# Minibinder swaps against a Nitrososphaerota peptidase A2 domain-containing protein

The target is a peptidase A2 domain-containing protein from unclassified Nitrososphaerota.

Target sequence: MTNLQLTALNSRFYAPCTAHGEKIRNLHAMIDTGSNVTAVRSDICQDLSLLHAGTLPMGCVHGAHADMLVQRYFCTITLGKKDRRIIVYELGKLVEGGNAIDAILGLNMLEGCRMTLDWERMEGTLEV

Starting binder sequence: RRRARLYRITATPYRDAAGRPRYRLEVDLEVDGRRRPAVLELDREEIRRLDPVQVSDGGAEMELDL

In silico complex, binder last:
């Protein structure tokens, strides 16, 4: 069991993790308890030369883009001392409070973890 | 339903026997200015209501059946 300190920024919590492809990259990864999937920014997926895992139609939250295709990739993500080979969805450009977000960690990475989020102190931990 | 503010959340995501996402939350809960500890069991739709950032002093707001 590894206990990670989360970084708090603009009322969001971020976990230290790495993505592995042809090289290894640290991710500024936002915790998203409401997401079933993990997503990684498009340029990071390309920079790591991740193996393509197919496309799926995905609707746009803000418009009539229901037939847009979303790229998916096989990716090994290390969180704490655990490596997980998962399928990540391609994340479009996402900025929170002026800062780029590299990835979103969803349930397939968070299941079985115990996370503590404290907005009063702007502190968080993740037991992996 | 009551509006509640959650100041500190310890969440354990898991899957129930049918494979559905569930979340056990140990929280500090404020309702009508009174703060108390609570344990909540939420499904995926309920936990998604915690994702919106609240523009409040150090808390997340949601509506709960209390």
């Amino acid at each position: 069991m590894t206990n990670l300190q989360l970084t708090a920024l603009n009322s969001r919590f971020y976990a230290p993790c790495t993505a592995h492809g042809e090289k290894i990259r640290n991710l500024h990864a936002m915790i998203d308890t409401g997401s079933n999937v993990t997503a990684v920014r498009s340029d990071i997926c390309q920079d790591l030369s991740l193996l393509h895992a197919g496309t799926l139609p995905m609707g746009c939250v803000h418009g009539a883009h229901a037939d847009m295709l979303v790229q998916r990739y096989f990716c090994t993500i290390t969180l704490g001392k655990k490596d997980r080979r998962i399928i990540v969805y391609e994340l479009g450009k996402l900025v929170e409070g002026g800062n780029a977000i590299d990835a979103i960690l969803g349930l397939n990475m968070l299941e079985g973890c115990r996370m503590t989020l404290d907005w009063e102190r702007m502190e968080g931990t993740l037991e992996v | 339903r009551r509006r509640a503010r959650l100041y500190r959340i310890t969440a354990t995501p898991y899957r129930d026997a049918a494979g559905r996402p569930r979340y056990r939350l140990e929280v500090d809960l404020e309702v009508d200015g009174r703060r108390r500890p609570a344990v909540l069991e939420l499904d995926r739709e309920e936990i998604r209501r915690l994702d919106p950032v609240q523009v409040s002093d150090g808390g997340a707001e949601m509506e709960l059946d209390l």

All structures and binding outcomes described here are computed predictions rather than measurements.

## Arginine 8 to histidine

Swapping binder arginine 8 to histidine gives a mutant that ranks worse than the parent, the best design so far, and it is discarded. Arg8 lies in the binder's first strand and rests against target Thr116 and Asp118. Histidine is shorter and mostly uncharged, and may suit that surface less well, but the mutant has no reliable pose to confirm this.

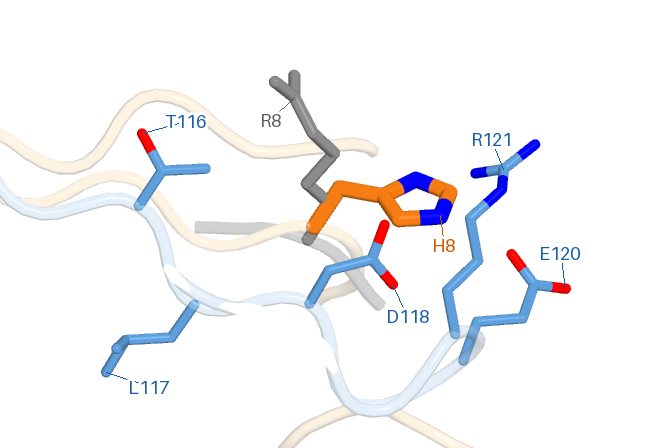
Arginine 8 to histidine, overlaid on the parent's pose near target Thr116 and Asp118, with the old side chain gray, the new one orange and target residues blue. The close-ups each come from a single predicted structure, whose polar contacts are dashed; the text goes by what most predictions agree on, which may be fewer bonds.

## Proline 21 to alanine

With proline 21 changed to alanine, predicted binding is essentially unchanged. Pro21, in the binder's second strand, packs against target Leu107, whereas alanine only grazes Leu107 and Asn36. This small hydrophobic contact appears to contribute little, and the parent keeps its proline.

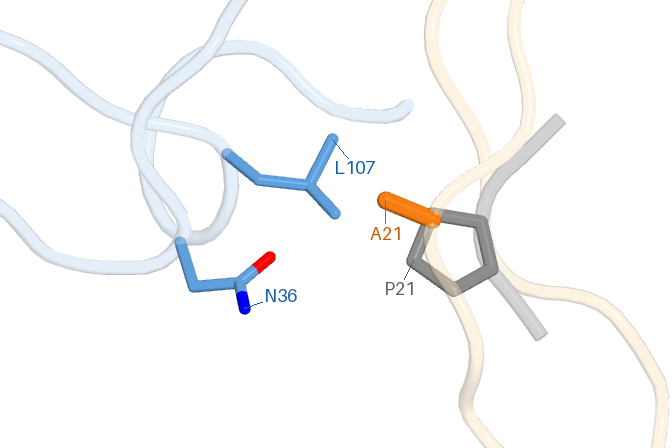
Proline 21 to alanine, beside target Asn36 and Leu107.

## Threonine 12 to leucine and valine 53 to tyrosine

Combining threonine 12 to leucine with valine 53 to tyrosine makes a poorer predicted binder. In the parent, first-strand Thr12 brushes target Cys113 and Arg114, while fourth-strand Val53 leans on target Arg12. Both swaps add bulk, but the mutant's placement is uncertain and neither can be singled out. Both are dropped.

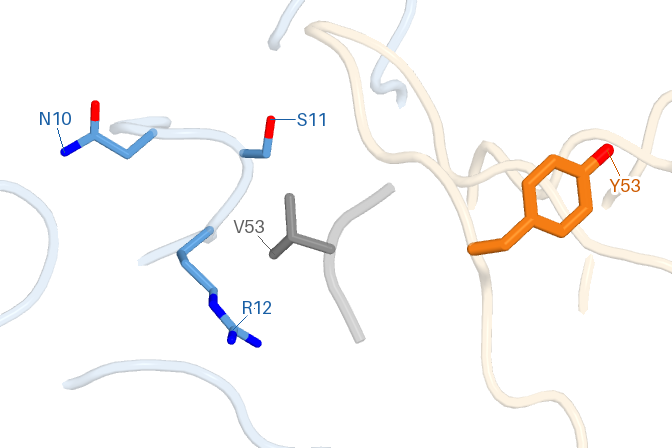
Valine 53 to tyrosine, overlaid on the parent's pose near target Asn10, Ser11 and Arg12.

## Alanine 11 to glycine and alanine 60 to leucine

The mutant carrying alanine 11 to glycine and alanine 60 to leucine ranks worse and is set aside. Binder Ala11 pairs its backbone with target Met115, while Ala60, in the fifth strand, has no consistent target contact. Glycine's flexibility could loosen the pairing, although no dependable pose emerges and the leucine may also be responsible.

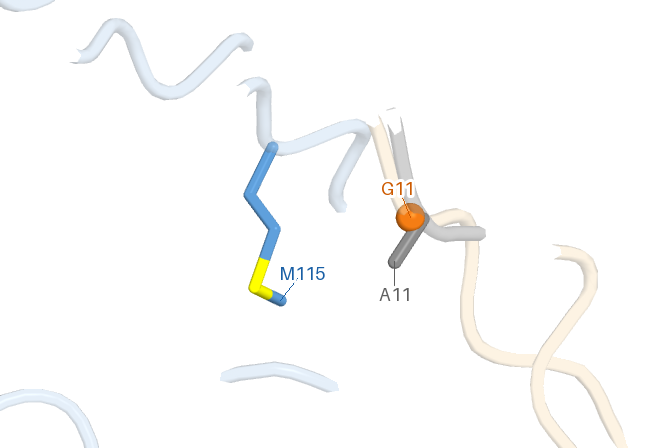
Alanine 11 to glycine, overlaid on the parent's pose beside target Met115.

## Arginine 8 to asparagine

Changing arginine 8 to asparagine reduces predicted binding, so arginine stays. The swap puts a short, neutral amide where the binder meets target Thr116 and Asp118. Asparagine is generally a weak strand former, which may matter here, but the complex is too uncertain to show what happens to these contacts.

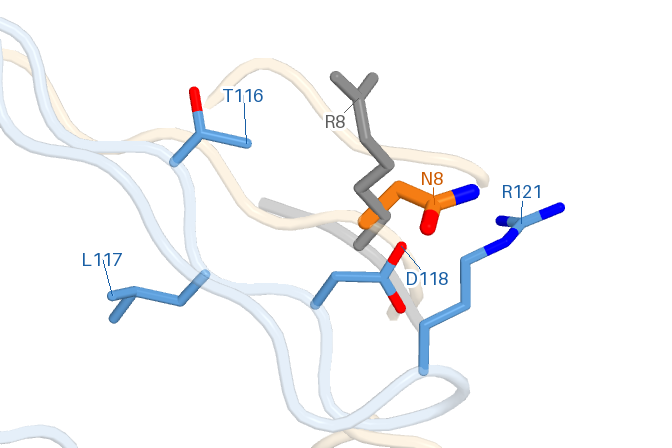
Arginine 8 to asparagine, overlaid on the parent's pose near target Thr116 and Asp118.

## Tyrosine 7 to methionine and arginine 8 to tyrosine

Together, tyrosine 7 to methionine and arginine 8 to tyrosine rank worse than the parent, and neither is kept. Binder Tyr7 forms a backbone hydrogen bond with target Trp119 and packs against Glu120. The swaps remove its ring and place one next door, by target Thr116 and Asp118. Without a credible pose, their effects remain unresolved.

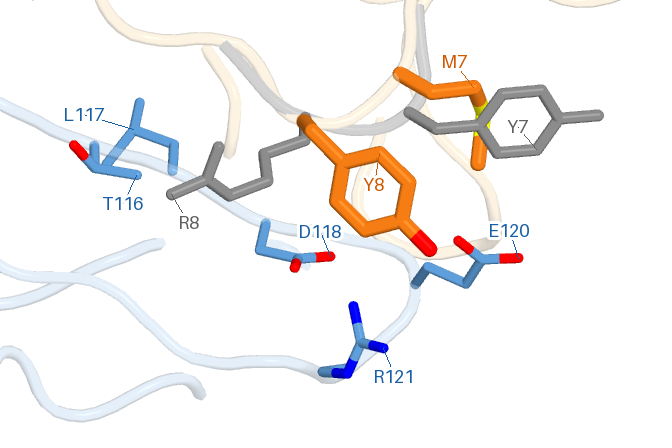
Tyrosine 7 to methionine and arginine 8 to tyrosine, overlaid on the parent's pose near target Thr116, Asp118 and Glu120.

## Alanine 11 to proline and proline 13 to alanine

Predicted binding is reduced by alanine 11 to proline with proline 13 to alanine, and the parent stands. Proline lacks an amide hydrogen, so at position 11 it could disrupt backbone pairing with target Met115. The other swap removes a ring that sits against target Leu107, Leu110 and Met115, at a residue whose backbone bonds to Gly112. Either could explain the result, as the mutant cannot be placed reliably.

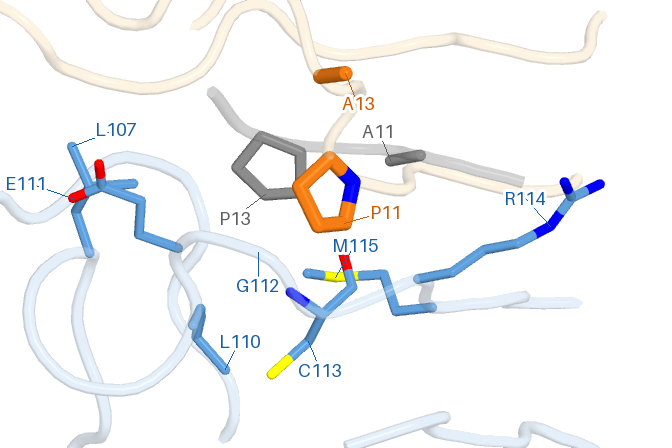
Alanine 11 to proline and proline 13 to alanine, overlaid on the parent's pose near target Leu107, Leu110, Gly112 and Met115.

## Leucine 6 to lysine

Leucine 6 to lysine yields a poorer predicted binder, which is not retained. Binder Leu6, in the first strand, makes only glancing contact with target Trp119, and the lysine mutant has no well-defined pose. So slight a contact does not explain the loss.

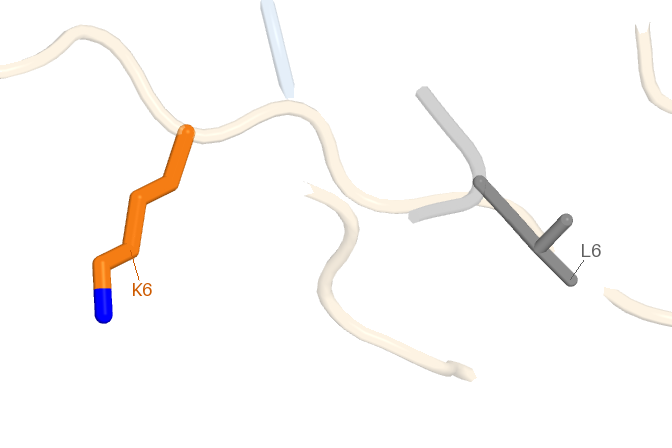
Leucine 6 to lysine, overlaid on the parent's pose, with no target residue close enough to draw.

## Tyrosine 7 to aspartate and valine 53 to tyrosine

A mutant with tyrosine 7 to aspartate and valine 53 to tyrosine ranks worse and is abandoned. Aspartate replaces the ring lying against target Glu120 with a like charge, while the new tyrosine could crowd target Arg12. The docking is uncertain, and since tyrosine 53 again comes with another swap, its own effect is unknown.

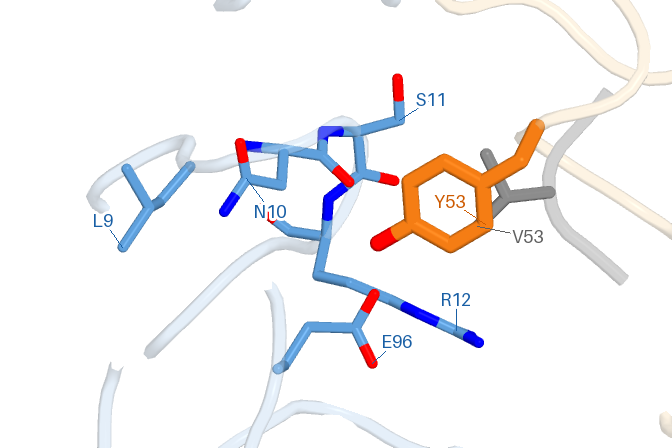
Valine 53 to tyrosine, overlaid on the parent's pose near target Ser11, Arg12 and Glu96.

## Valine 53 to alanine

Valine 53 to alanine improves predicted binding, and this mutant becomes the parent. Alanine gives up the valine's contact with target Arg12 and makes no steady one of its own. Elsewhere, binder Ile9 gains packing against target Leu117. The smaller side chain may let the first strand settle more closely against the target.

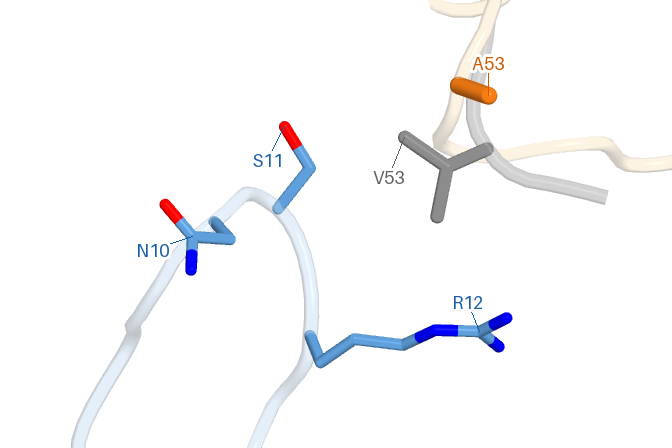
Valine 53 to alanine, near target Asn10, Ser11 and Arg12.

## Arginine 44 to serine

The arginine 44 to serine mutant ranks about level with the parent. From the binder's helix, Arg44 hydrogen-bonds to the backbone of target Gly34 and lies against Asn36, while serine only skims Asn36. These loop contacts seem dispensable, but with nothing gained, arginine remains.

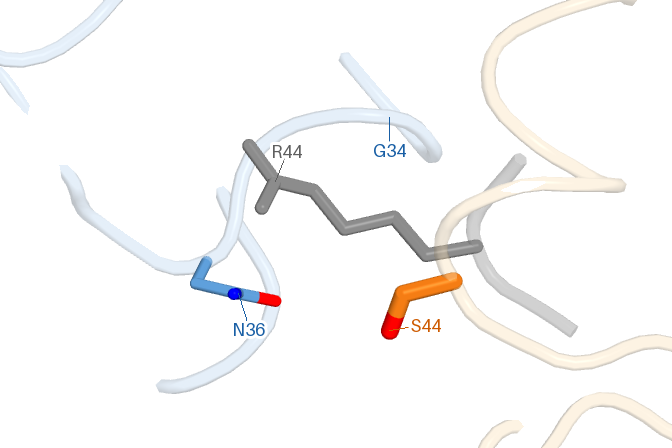
Arginine 44 to serine, near target Gly34 and Asn36.

## Proline 13 to asparagine

Swapping proline 13 to asparagine makes a far poorer predicted binder, and proline is kept. In this parent, Pro13 packs against target Leu110 and Met115 and forms a backbone hydrogen bond with Gly112. The mutant has no trustworthy pose. A polar, more flexible residue plausibly loses both the nonpolar fit and the backbone shape that proline imposes.

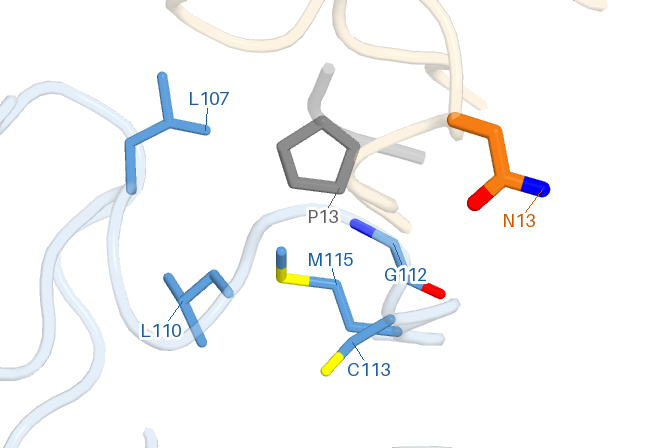
Proline 13 to asparagine, overlaid on the parent's pose near target Leu110, Gly112 and Met115.

## Arginine 8 to serine

With arginine 8 changed to serine, the mutant ranks far better and becomes the parent. Serine still touches target Asp118 but no longer packs against Thr116. Binder Pro52 gains contact with target Trp119, while Ala11 loses its packing on target Met115 and Pro13 loses its packing on Leu110 and Met115.

Position 8 therefore does not seem to need a positive charge. A very small side chain may allow a shift that histidine and asparagine do not, although those were tried before Ala53 was present.

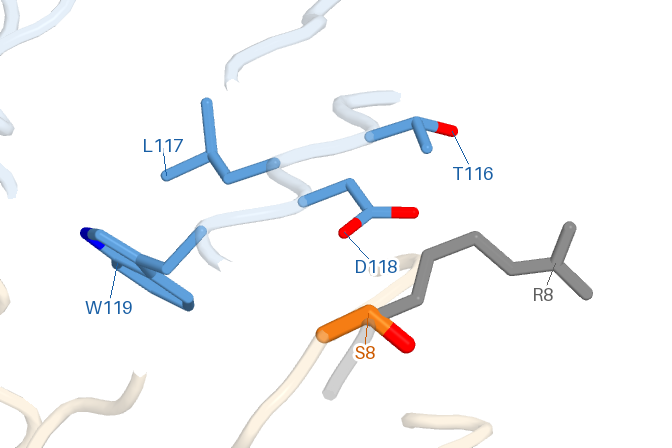
Arginine 8 to serine, near target Thr116, Asp118 and Trp119.

## Alanine 11 to valine and threonine 12 to aspartate

Alanine 11 to valine with threonine 12 to aspartate gives a better predicted binder, and both swaps are carried forward. Valine, which favors strands, keeps the backbone bond to target Met115 and restores packing against it. Asp12 lies against target Arg114 in place of the threonine's hydrogen bond; the charges are complementary, though no salt bridge is seen. Binder Ile47 also gains contact with target Leu107. Neither swap can be credited alone.

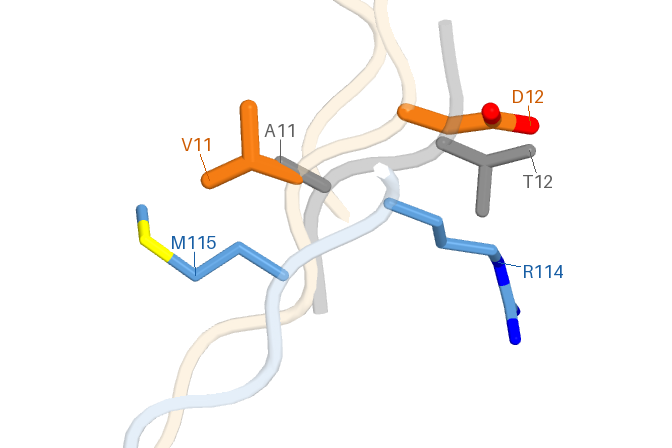
Alanine 11 to valine and threonine 12 to aspartate, beside target Arg114 and Met115.

## Threonine 10 to tyrosine and valine 11 to isoleucine

Predicted binding is greatly reduced by threonine 10 to tyrosine with valine 11 to isoleucine, so both are dropped. Binder Thr10 hydrogen-bonds to target Thr116 and packs against Arg114, while Val11 fits against Met115. Either larger side chain might overfill this stretch of paired strands, but no convincing pose is available to tell which.

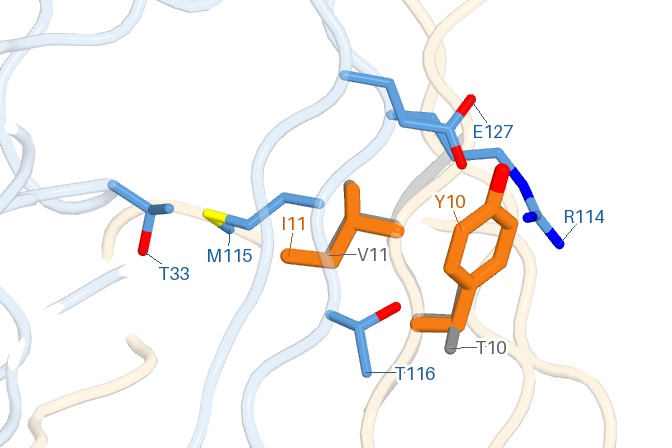
Threonine 10 to tyrosine and valine 11 to isoleucine, overlaid on the parent's pose near target Arg114, Met115 and Thr116.

## Isoleucine 9 to aspartate

The isoleucine 9 to aspartate mutant ranks far worse and is discarded. Binder Ile9 pairs its backbone with target Leu117 and nestles against both Leu117 and Trp119. Aspartate would put a charge on this hydrophobic patch and is also a poor strand former, which probably explains why no reliable complex is predicted.

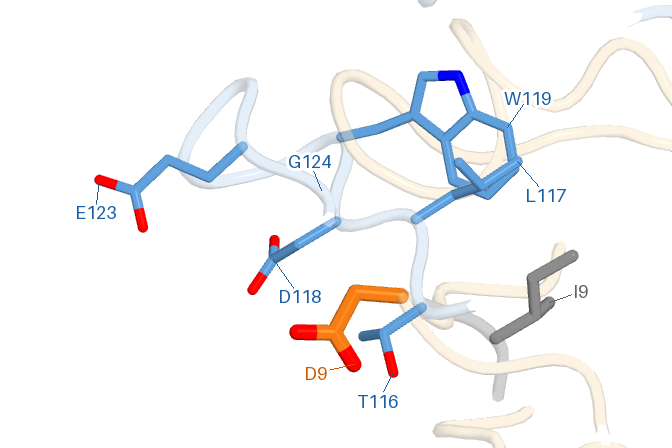
Isoleucine 9 to aspartate, overlaid on the parent's pose near target Leu117 and Trp119.

## Arginine 15 to asparagine

Changing arginine 15 to asparagine leaves predicted binding about the same. Arg15, in the binder's first strand, forms a salt bridge with target Glu111, whereas asparagine has no lasting target contact. The bridge seems to add little, perhaps because water competes for these charges. The parent keeps Arg15.

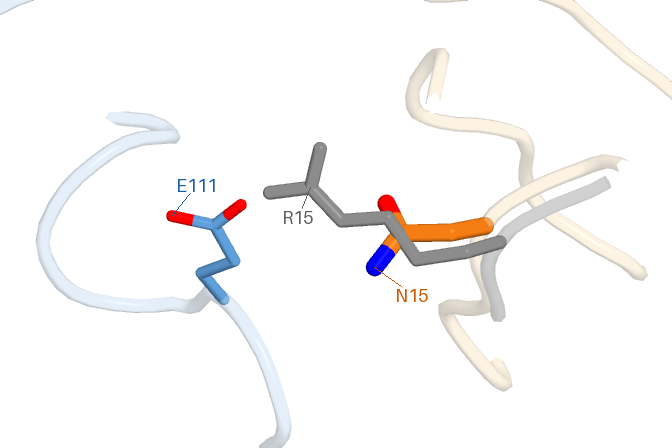
Arginine 15 to asparagine, beside target Glu111.

## Isoleucine 47 to valine and proline 52 to threonine

Isoleucine 47 to valine with proline 52 to threonine makes a poorer predicted binder, and the parent is retained. In the binder's helix, the shorter valine only grazes target Thr33 and Leu107, where isoleucine packs against Leu107. In the loop, threonine keeps the proline's contact with target Trp119 and adds Leu117.

Other contacts rearrange. Binder Arg44 replaces Arg15 in the salt bridge with target Glu111, Pro13 replaces Thr10 against target Arg114, Ala53 gains a backbone hydrogen bond to target Arg12, and Arg48 leaves target Asn36. Looser packing or a less rigid loop may be responsible, but the swaps are not separated.

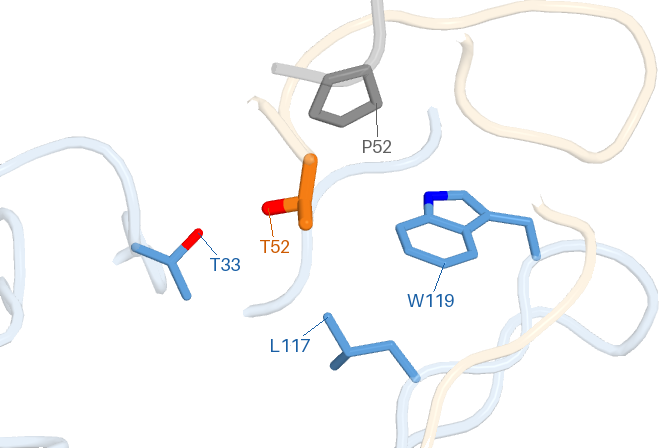
Proline 52 to threonine, near target Thr33, Leu117 and Trp119.

## The final design

The best design combines arginine 8 to serine, alanine 11 to valine, threonine 12 to aspartate and valine 53 to alanine. It ranks far better than the starting binder, and its interface is predicted with confidence.

Final binder sequence: RRRARLYSITVDPYRDAAGRPRYRLEVDLEVDGRRRPAVLELDREEIRRLDPAQVSDGGAEMELDL

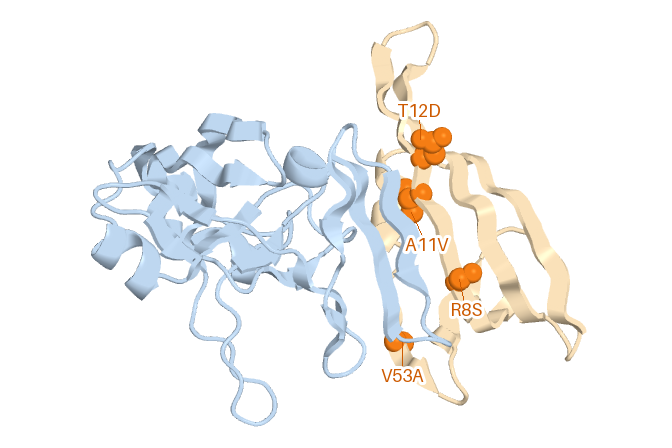
The whole final complex, with the target pale blue, the binder pale orange and side chains that differ from the start as orange spheres.

## What this target wants from a binder

The predictions favor a binder strand that pairs with the target's strand, with backbone hydrogen bonds from positions 7, 9 and 11 to target Trp119, Leu117 and Met115. Position 9 suits a hydrophobic residue such as isoleucine, and position 13 suits proline, which ends up against target Gly112 and Cys113. Small side chains are favored at positions 8 (serine) and 53 (alanine). Valine 11 and aspartate 12 are favored as a pair, next to Thr10 and its hydrogen bond to target Thr116.

Around this strand, binder Ile47 rests on target Leu107, and Pro52, Val55 and Ala60 on target Trp119. The polar contacts of binder Arg15 and Arg44 appear optional.

The predictions argue against aspartate at 9, asparagine at 13, histidine or asparagine at 8, and lysine at 6. They also disfavor enlarging positions 10 and 11 together. Glycine or proline at 11 and replacements for Tyr7 warrant caution, although each was tried only alongside another swap.